A histidine in a Gly-Pro-His-Gly loop marks one edge of this site, beside a sheet rich in aspartate and glutamate. The target is a DUF2796 domain-containing protein from Methylibium, possibly just one domain of it, and the binder is a 93-residue minibinder. All structures here are computer models, and the effects on binding are predicted from them, not measured.

Target: MMTKRSVRRTAGVCLALGTALAHAHGTAHQHGVAKLDVAVESNRVTFELDTPLDNLIGIERAPRNDAERKRADAAVATLRDAAKLFGFDPAAQCRQQDVELTAPVLGLGAAAAPSEQGEHADLEGRFVFACADTARASQVDIGLFKAFPKLQQLDVQVAGPHGQSRQTLKRPANKLTLAK

Starting binder: MTPEELYELYRRSRVVPVRLPDGSVRLRFEDPSGQRELPAEEALELIDRFIELVEERERERGRRGRMSREERMEFKSEKRMFRVLKRLVEELR

Backbone model:
């Protein structure tokens, strides 16, 4: 198994290690953090969000009452309107093409595998934008912090024709760089 | 080059797929000490082998017990990013 202690890249002549420290396995106290993977292709930008459900609706289990169900429904509706979460320069001519959400405890997406029979309180979102020219989309306006008050940090990884990069966005940041 | 060597190169480098003037496609690894290149065919094969390696490690980890959320997301992210890199190389070919 590749254990990732967050090691930030250092400018080494012989062997460079990036250095950023993280625990080898998660703990319940990594509050407010989500992961965002971004793929930039010639005519498409894909965002993949992985987050504890708590960041979106304040619970890490299936909803048990009407108030919790309403918060879950509102969060899902917000995520399905992806154009308000990811804003592109108009010159890139991007439009929302697809939104796929997986959250087993909310009944979204495929049923949990047998090996995951216990509650797994994460949400995964895949958001696809079709663009005429992604070269004109060097930045993206990020609406996730505004939409989800409990979300505090996005750990972002971008892969695209200009290379790959990592960025940490902390509330109230609203810009993601796609091209360096 | 082995899949493990590609992974270490990826982690320490800026990784850029490029088309050369002669039409050939390469995967370029850039860091402050310099740059290296792999032909597209070699890069694609190593990317496939790396993804298989990650999948094997994920299965082995899963046999030892339940993975934490961070562990699952890390395996998923590693595979996803290399699949994107593969697609970018294929688009240039």
């Amino acid at each position: 198994m590749m254990t990732k202690r967050s090691v930030r890249r250092t400018a080494g002549v012989c062997l460079a290690l990036g250095t950023a420290l993280a625990h080898a396995h998660g703990t319940a106290h990594q509050h407010g953090v989500a992961k965002l993977d971004v793929a930039v292709e010639s005519n498409r930008v894909t965002f993949e969000l992985d987050t504890p459900l708590d960041n979106l609706i304040g619970i890490e289990r299936a909803p048990r009452n009407d108030a919790e169900r309403k918060r879950a429904d509102a969060a899902v509706a917000t995520l399905r309107d992806a154009a308000k979460l990811f804003g592109f320069d108009p010159a890139a001519q991007c439009r929302q093409q697809d939104v796929e959400l997986t959250a087993p405890v909310l009944g979204l997406g495929a049923a949990a595998a047998p090996s995951e029979q216990g509650e797994h309180a994460d949400l995964e979102g895949r958001f696809v934008f079709a663009c005429a020219d992604t070269a004109r989309a060097s930045q993206v306006d990020i609406g996730l912090f505004k939409a989800f008050p409990k979300l505090q940090q996005l750990d972002v990884q971008v892969a695209g024709p200009h290379g790959q990069s990592r960025q940490t966005l902390k509330r109230p940041a609203n810009k993601l760089t796609l091209a360096k | 080059m082995t899949p493990e060597e590609l992974y270490e190169l990826y982690r320490r480098s800026r990784v850029v797929p490029v088309r050369l003037p002669d039409g050939s496609v390469r995967l370029r690894f850039e860091d402050p000490s310099g740059q290296r290149e792999l032909p597209a065919e070699e890069a694609l094969e190593l990317i496939d082998r790396f993804i298989e390696l990650v999948e094997e490690r994920e299965r082995e980890r899963g046999r030892r017990g339940r993975m934490s959320r961070e562990e699952r997301m890390e395996f998923k992210s590693e595979k996803r990013m290399f699949r994107v890199l593969k697609r970018l190389v294929e688009e240039l070919r």

The binder lays its third helix across the sheet, while its first helix and first strand meet the loop. The starting design serves as the current lead until a variant beats it.

Modeled first is p.Pro32Glu, and it appears to leave binding about the same. Neither side chain at this binder loop position holds a target contact, which probably explains the indifference. The edit is not kept.

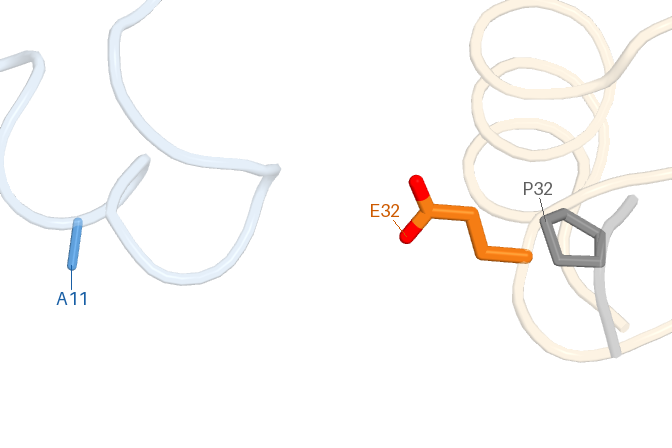
The p.Pro32Glu edit near target Ala11, with the old side chain gray, the new one orange and target residues blue. Dashes in these pictures mark polar contacts in a single prediction; the text goes by what most predictions agree on, which may be fewer bonds.

For p.Tyr10Phe/p.Arg11Glu/p.Val84Glu, the predicted call is worse. In the first helix, Phe10 lacks the tyrosine's hydrogen bonds to target Gln157 and Gln164, and Glu11 removes a like-charge encounter with target Arg166 without pairing up. In the third helix, Glu84 keeps target Ala39, loses Ala159 and sits near the like-charged Glu41. This variant cannot apportion the blame.

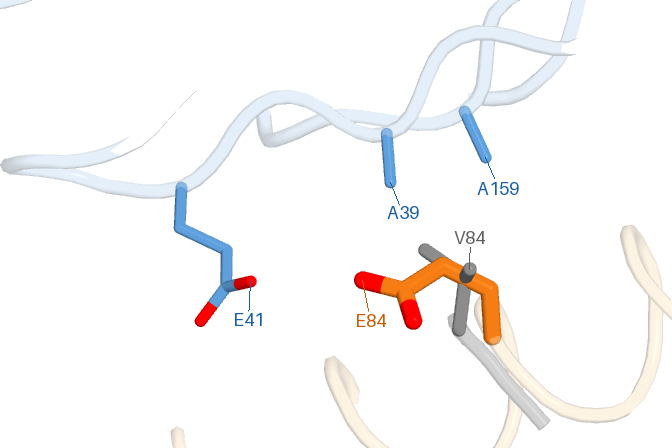
The p.Val84Glu edit with target Ala39, Glu41 and Ala159.

With p.Lys76Tyr, affinity will probably fall sharply. The binder's Lys76 forms salt bridges from the third helix to target Asp50 and Glu124, whereas the tyrosine variant finds no reliable docking position. A bulky, neutral ring is presumably a poor substitute for a flexible cation among these carboxylates.

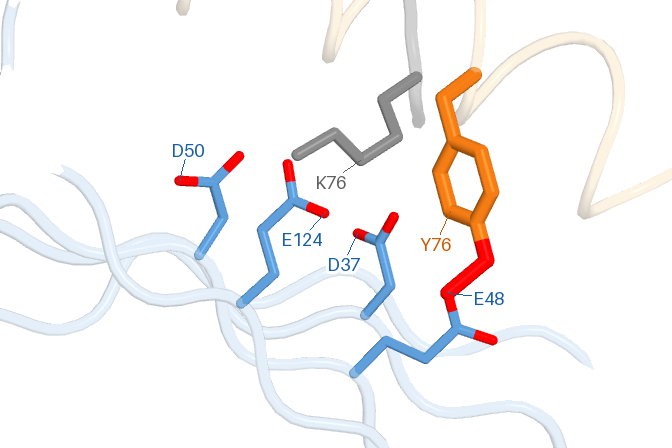
The p.Lys76Tyr edit with target Asp37, Glu48, Asp50 and Glu124.

On its own, p.Val84Glu greatly decreases the binder's predicted affinity. Valine rests against target Ala39 and Ala159; with glutamate, the model cannot place the binder convincingly. The likely cost is a charge on a small nonpolar patch next to target Glu41.

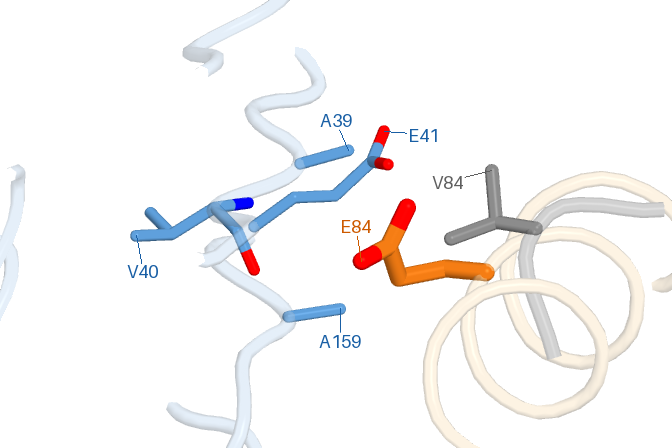
The p.Val84Glu edit with target Ala39, Val40, Glu41 and Ala159.

Following p.Pro17Tyr/p.Ser33Leu/p.Met81Phe, the target is expected to be bound less well than by the current lead. Tyr17, in the first strand, makes fuller contact with target Pro161, and Leu33 stays clear of the interface. Phe81, in the third helix, gives up target Asp37 for Ala159 and Gln164. As the binder shifts, it loses hydrogen bonds to target His162 and Gln164, which may outweigh the added packing.

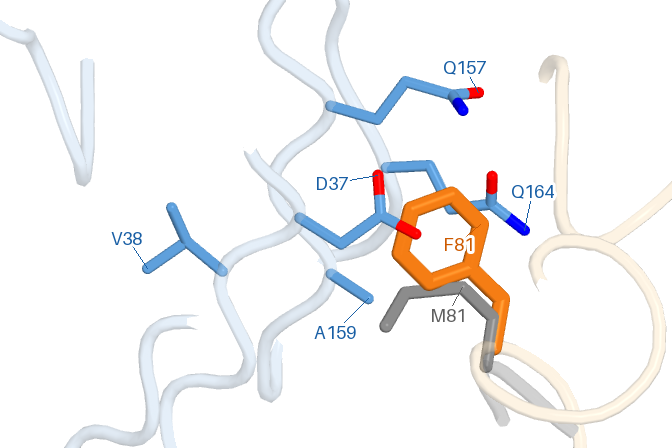
The p.Met81Phe edit, with the old binder overlaid on the new pose, beside target Asp37, Gln157, Ala159 and Gln164.

Computed affinity after p.Tyr10Phe/p.Asp48Glu/p.Phe82Pro increases relative to the current lead. Phe10 again forfeits the tyrosine's hydrogen bonds, and binder positions 48 and 82, in the second and third helices, hold no target contact before or after. The binder resettles with Met81 against target Ala159, but the contacts do not really explain the gain. All three edits carry forward.

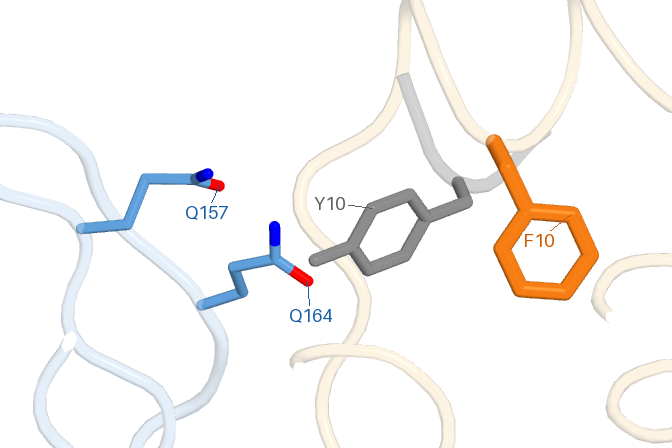
The p.Tyr10Phe edit with target Gln157 and Gln164.

Modeled on that new lead, p.Glu91Arg appears to impair binding. Glu91, late in the third helix, hydrogen-bonds to target Ser42. Arginine might seem a natural partner for nearby target Glu41, yet here it makes no lasting contact, so the edit may simply cost a hydrogen bond.

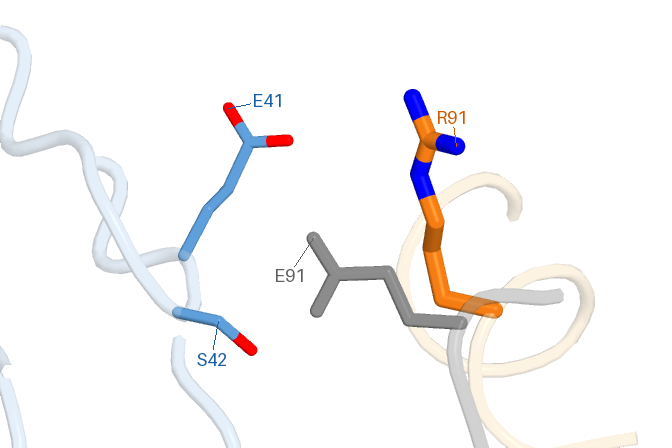
The p.Glu91Arg edit with target Glu41 and Ser42.

For p.Val15Thr/p.Val16Pro/p.Glu78Pro, the predicted call is much worse. In the current lead, Val15 pairs backbone to backbone with target Gln164, Val16 lies against target Gly163, and Glu78 touches target Val13. The variant has no dependable binding geometry. Proline lacks an amide hydrogen and could disturb either the first strand or the third helix.

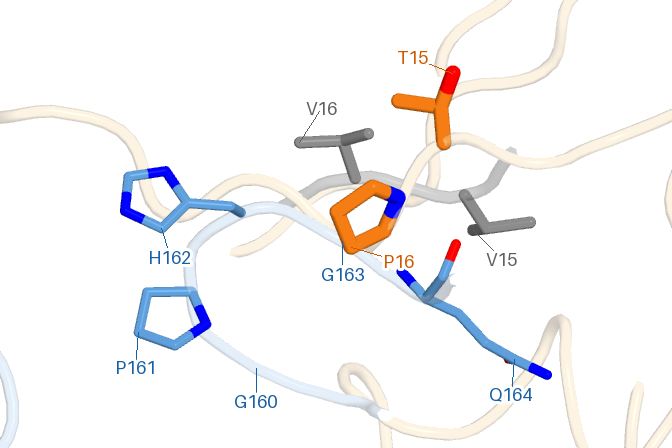
The p.Val16Pro and p.Val15Thr edits, overlaid on the earlier pose, beside target Gly160 through Gln164.

With p.Phe10Tyr/p.Leu20Ala/p.Glu30Asp, affinity will probably increase. The restored tyrosine now hydrogen-bonds to the backbone of target Gly160 and lies against Gly160 and Gly163, whose lack of side chains lets a ring approach closely. Binder Tyr7 and Arg11 also engage target Gln164. The strand positions 20 and 30 make no contact, though their edits may contribute indirectly. This becomes the current lead.

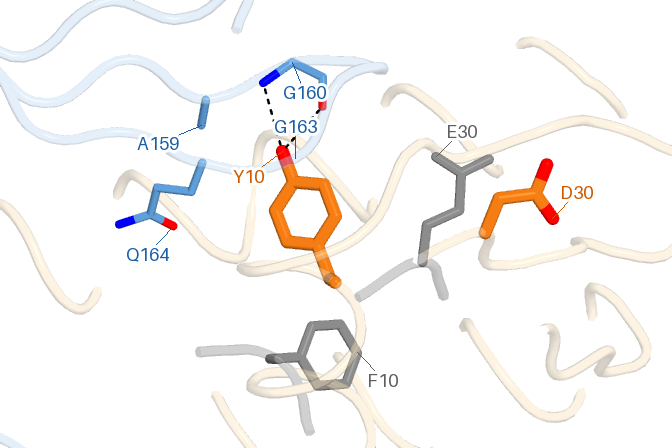
The p.Phe10Tyr and p.Glu30Asp edits, with the old binder overlaid on the new pose, beside target Ala159, Gly160, Gly163 and Gln164.

Within the binder, p.Arg11Gln/p.Lys76His/p.Ser77Gln decreases predicted affinity substantially. Gln11 only grazes target Gln164, where arginine packed and paired through its backbone. His76 swaps the salt bridges to target Asp50 and Glu124 for a hydrogen bond to Glu48. Gln77 keeps serine's bond to target Asp37 but not to Gln157. Lost charge at position 76 would fit the tyrosine result, although it is not isolated here.

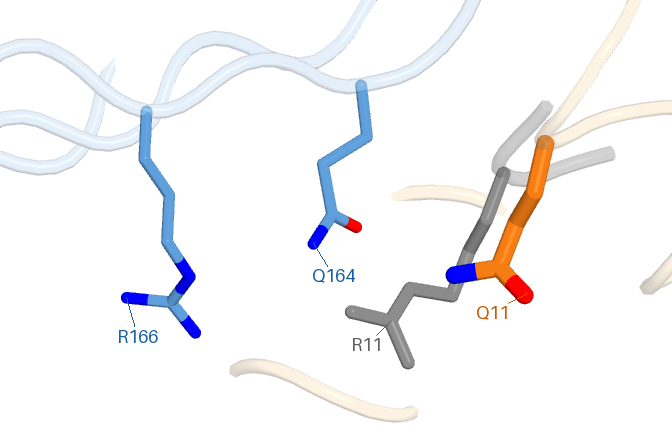
The p.Arg11Gln edit with target Gln164 and Arg166.

Following p.Glu4Asp/p.Arg14Gly/p.Glu91Arg, the target is expected to be bound far less well. Position 4, early in the first helix, makes no contact either way. Gly14 loses arginine's hydrogen bond to target His162 and may loosen the first strand, where Ser13 stops pairing with target Gly163. Arg91 does bridge to target Glu41 this time, but it also approaches target Arg44 and gives up Ser42.

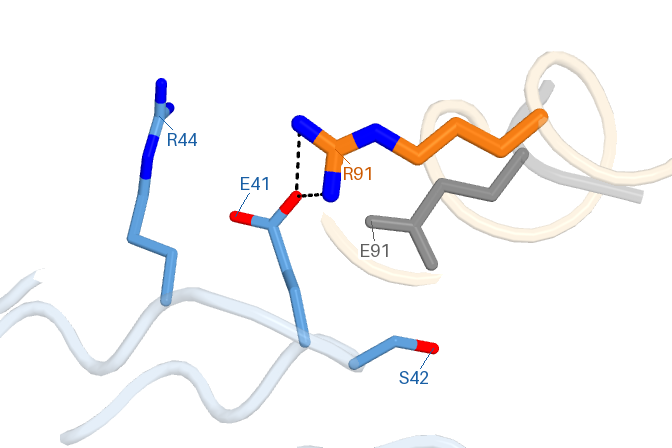
The p.Glu91Arg edit with target Glu41, Ser42 and Arg44.

Computed affinity after p.Glu4Thr/p.Arg69Gln/p.Val84Leu drops steeply. Thr4 remains out of contact. Arg69, in the third helix, bridges to target Glu60 and Asp122, while neutral glutamine manages only a backbone hydrogen bond to Ala121 and some packing. Leu84 leaves the two target alanines for Asp37 and Gln157, suggesting it is too large for valine's spot. Either change could be responsible.

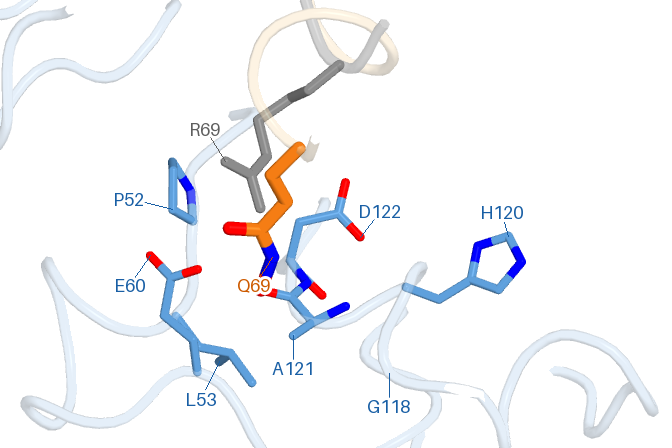
The p.Arg69Gln edit with target Pro52, Glu60, Ala121 and Asp122.

Modeled next is p.Glu4Val/p.Glu70Tyr/p.Met81Val, and it appears to impair binding severely. Val4 touches nothing on the target, and Tyr70 loses glutamate's contact with target His25. Met81 spans target Asp37, Val158, Ala159 and Gln164, whereas valine reaches only Gln157. The short, branched side chain plausibly underfills this space, and binder Tyr10 also lets go of target Gly160.

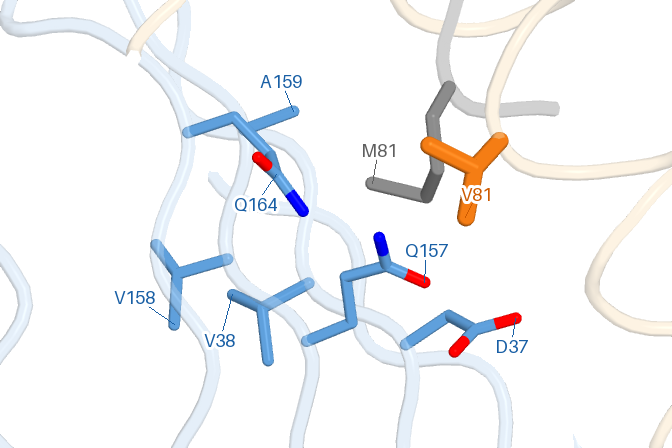
The p.Met81Val edit with target Asp37, Gln157, Val158, Ala159 and Gln164.

For p.Tyr10Asn/p.Arg14Gln/p.Glu70Met, the predicted call is worse. Asn10 loses the ring's hold on the target glycines, Gln14 only brushes target His162, and Met70 trades target His25 for glancing contacts. Backbone pairing with target Gly163 and Gln164 also disappears, so a looser grip on the loop is a reasonable reading.

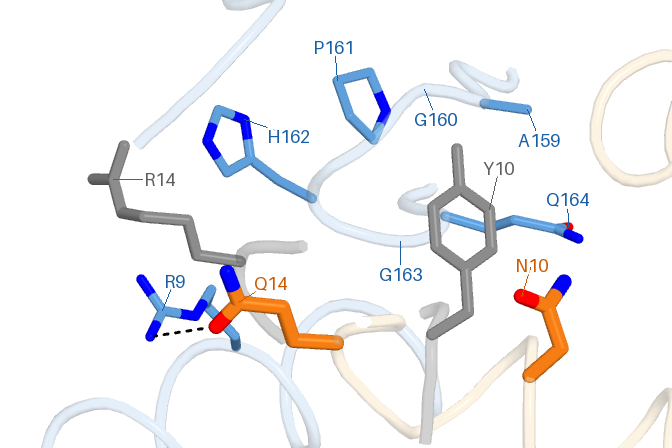
The p.Tyr10Asn and p.Arg14Gln edits with target Gly160 through Gln164.

With p.Arg14Asp/p.Glu60Arg/p.Glu74Arg, affinity will probably fall a long way. Asp14 loses the hydrogen bond to target His162, and binder position 60, in the second helix, stays out of contact. Reversing the charge at position 74, in the third helix, removes a salt bridge to target Lys35, a reminder that this face is not uniformly acidic.

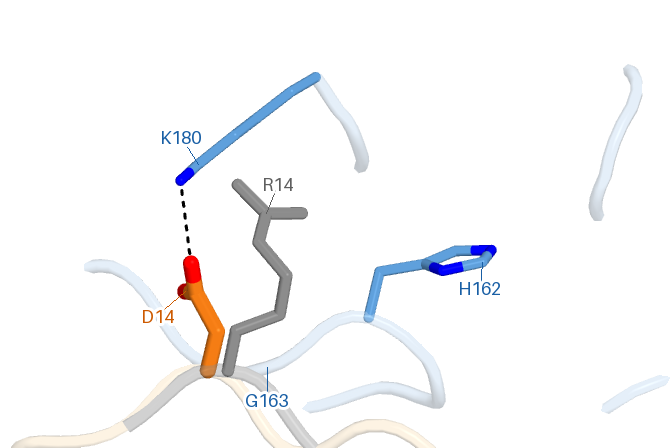
The p.Arg14Asp edit, with the old binder overlaid on the new pose, beside target His162, Gly163 and Lys180.

Near the binder's C-terminus, p.Leu92Ala increases predicted affinity. Neither side chain contacts the target, so the effect is presumably indirect. Binder Tyr7 gains packing on target Gln164 and Tyr10 gains a hydrogen bond to the Gly163 backbone, while some packing on Gly160 and Pro161 is lost. These changes offer no clear explanation. The edit joins the current lead.

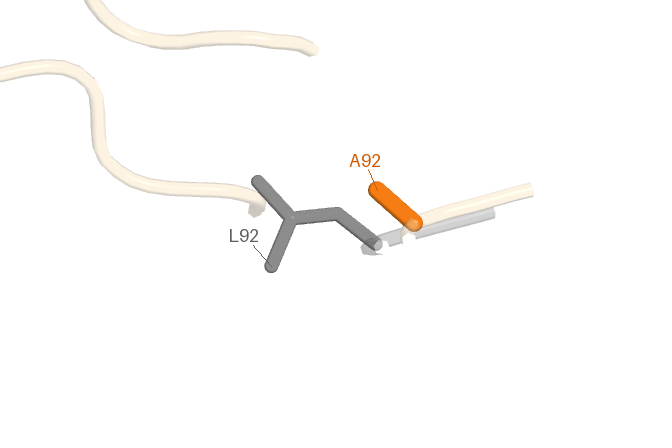
The p.Leu92Ala edit, with no target residue near enough to draw.

Following p.Glu70Arg, the target is expected to be bound about as well as before. Glutamate skims target His25 and Gly26, and arginine skims Gln30, so this third-helix position seems peripheral. Binder Arg72 picks up a salt bridge to target Glu119 with no evident benefit, and the edit is left behind.

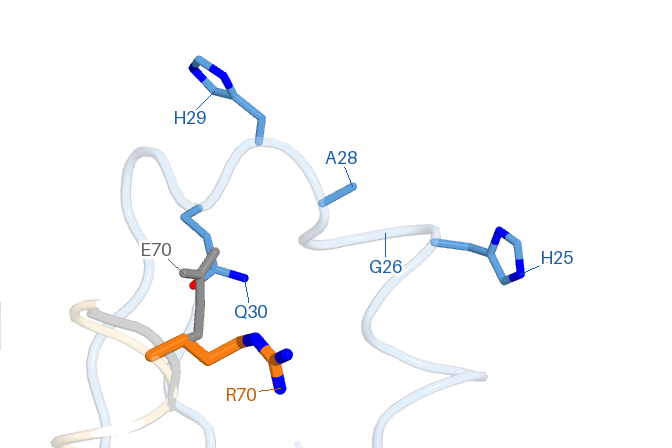
The p.Glu70Arg edit with target His25, Gly26, His29 and Gln30.

The best design overall carries p.Leu20Ala/p.Glu30Asp/p.Asp48Glu/p.Phe82Pro/p.Leu92Ala, with position 10 back to tyrosine. It is predicted to bind far better than the start, with a confidently modeled interface, although none of those edited side chains holds a target contact.

Final binder: MTPEELYELYRRSRVVPVRAPDGSVRLRFDDPSGQRELPAEEALELIERFIELVEERERERGRRGRMSREERMEFKSEKRMPRVLKRLVEEAR

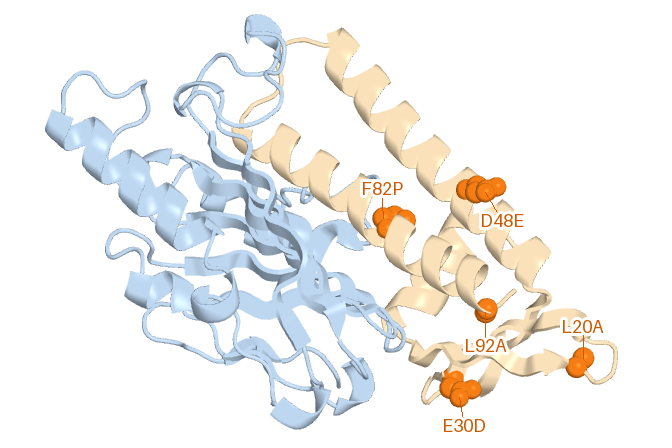
The final complex, target pale blue and binder pale orange, with side chains that differ from the start as orange spheres.

For this target, the predictions favor long cations facing the acidic residues: binder Arg69 and Arg72 at target Asp122, Lys76 at Asp50 and Glu124, Arg80 at Asp37, Glu48 and Asp50, and Arg87 at Glu41. Binder Glu74 supplies the opposite charge for target Lys35 and Arg166. Alongside, they favor a small hydrogen-bonding Ser77, a flexible Met81 and a compact, nonpolar Val84 over the target alanines. At the target's loop, the best model uses Tyr7, Tyr10 and Arg14, plus backbone hydrogen bonds from binder residues 11, 13 and 15.

Single edits argue most clearly against tyrosine at binder position 76, glutamate at 84 and arginine at 91. Combined edits suggest, less firmly, avoiding neutralizing Arg69, reversing Glu74, replacing Met81, shortening Arg14 or putting proline in the first strand.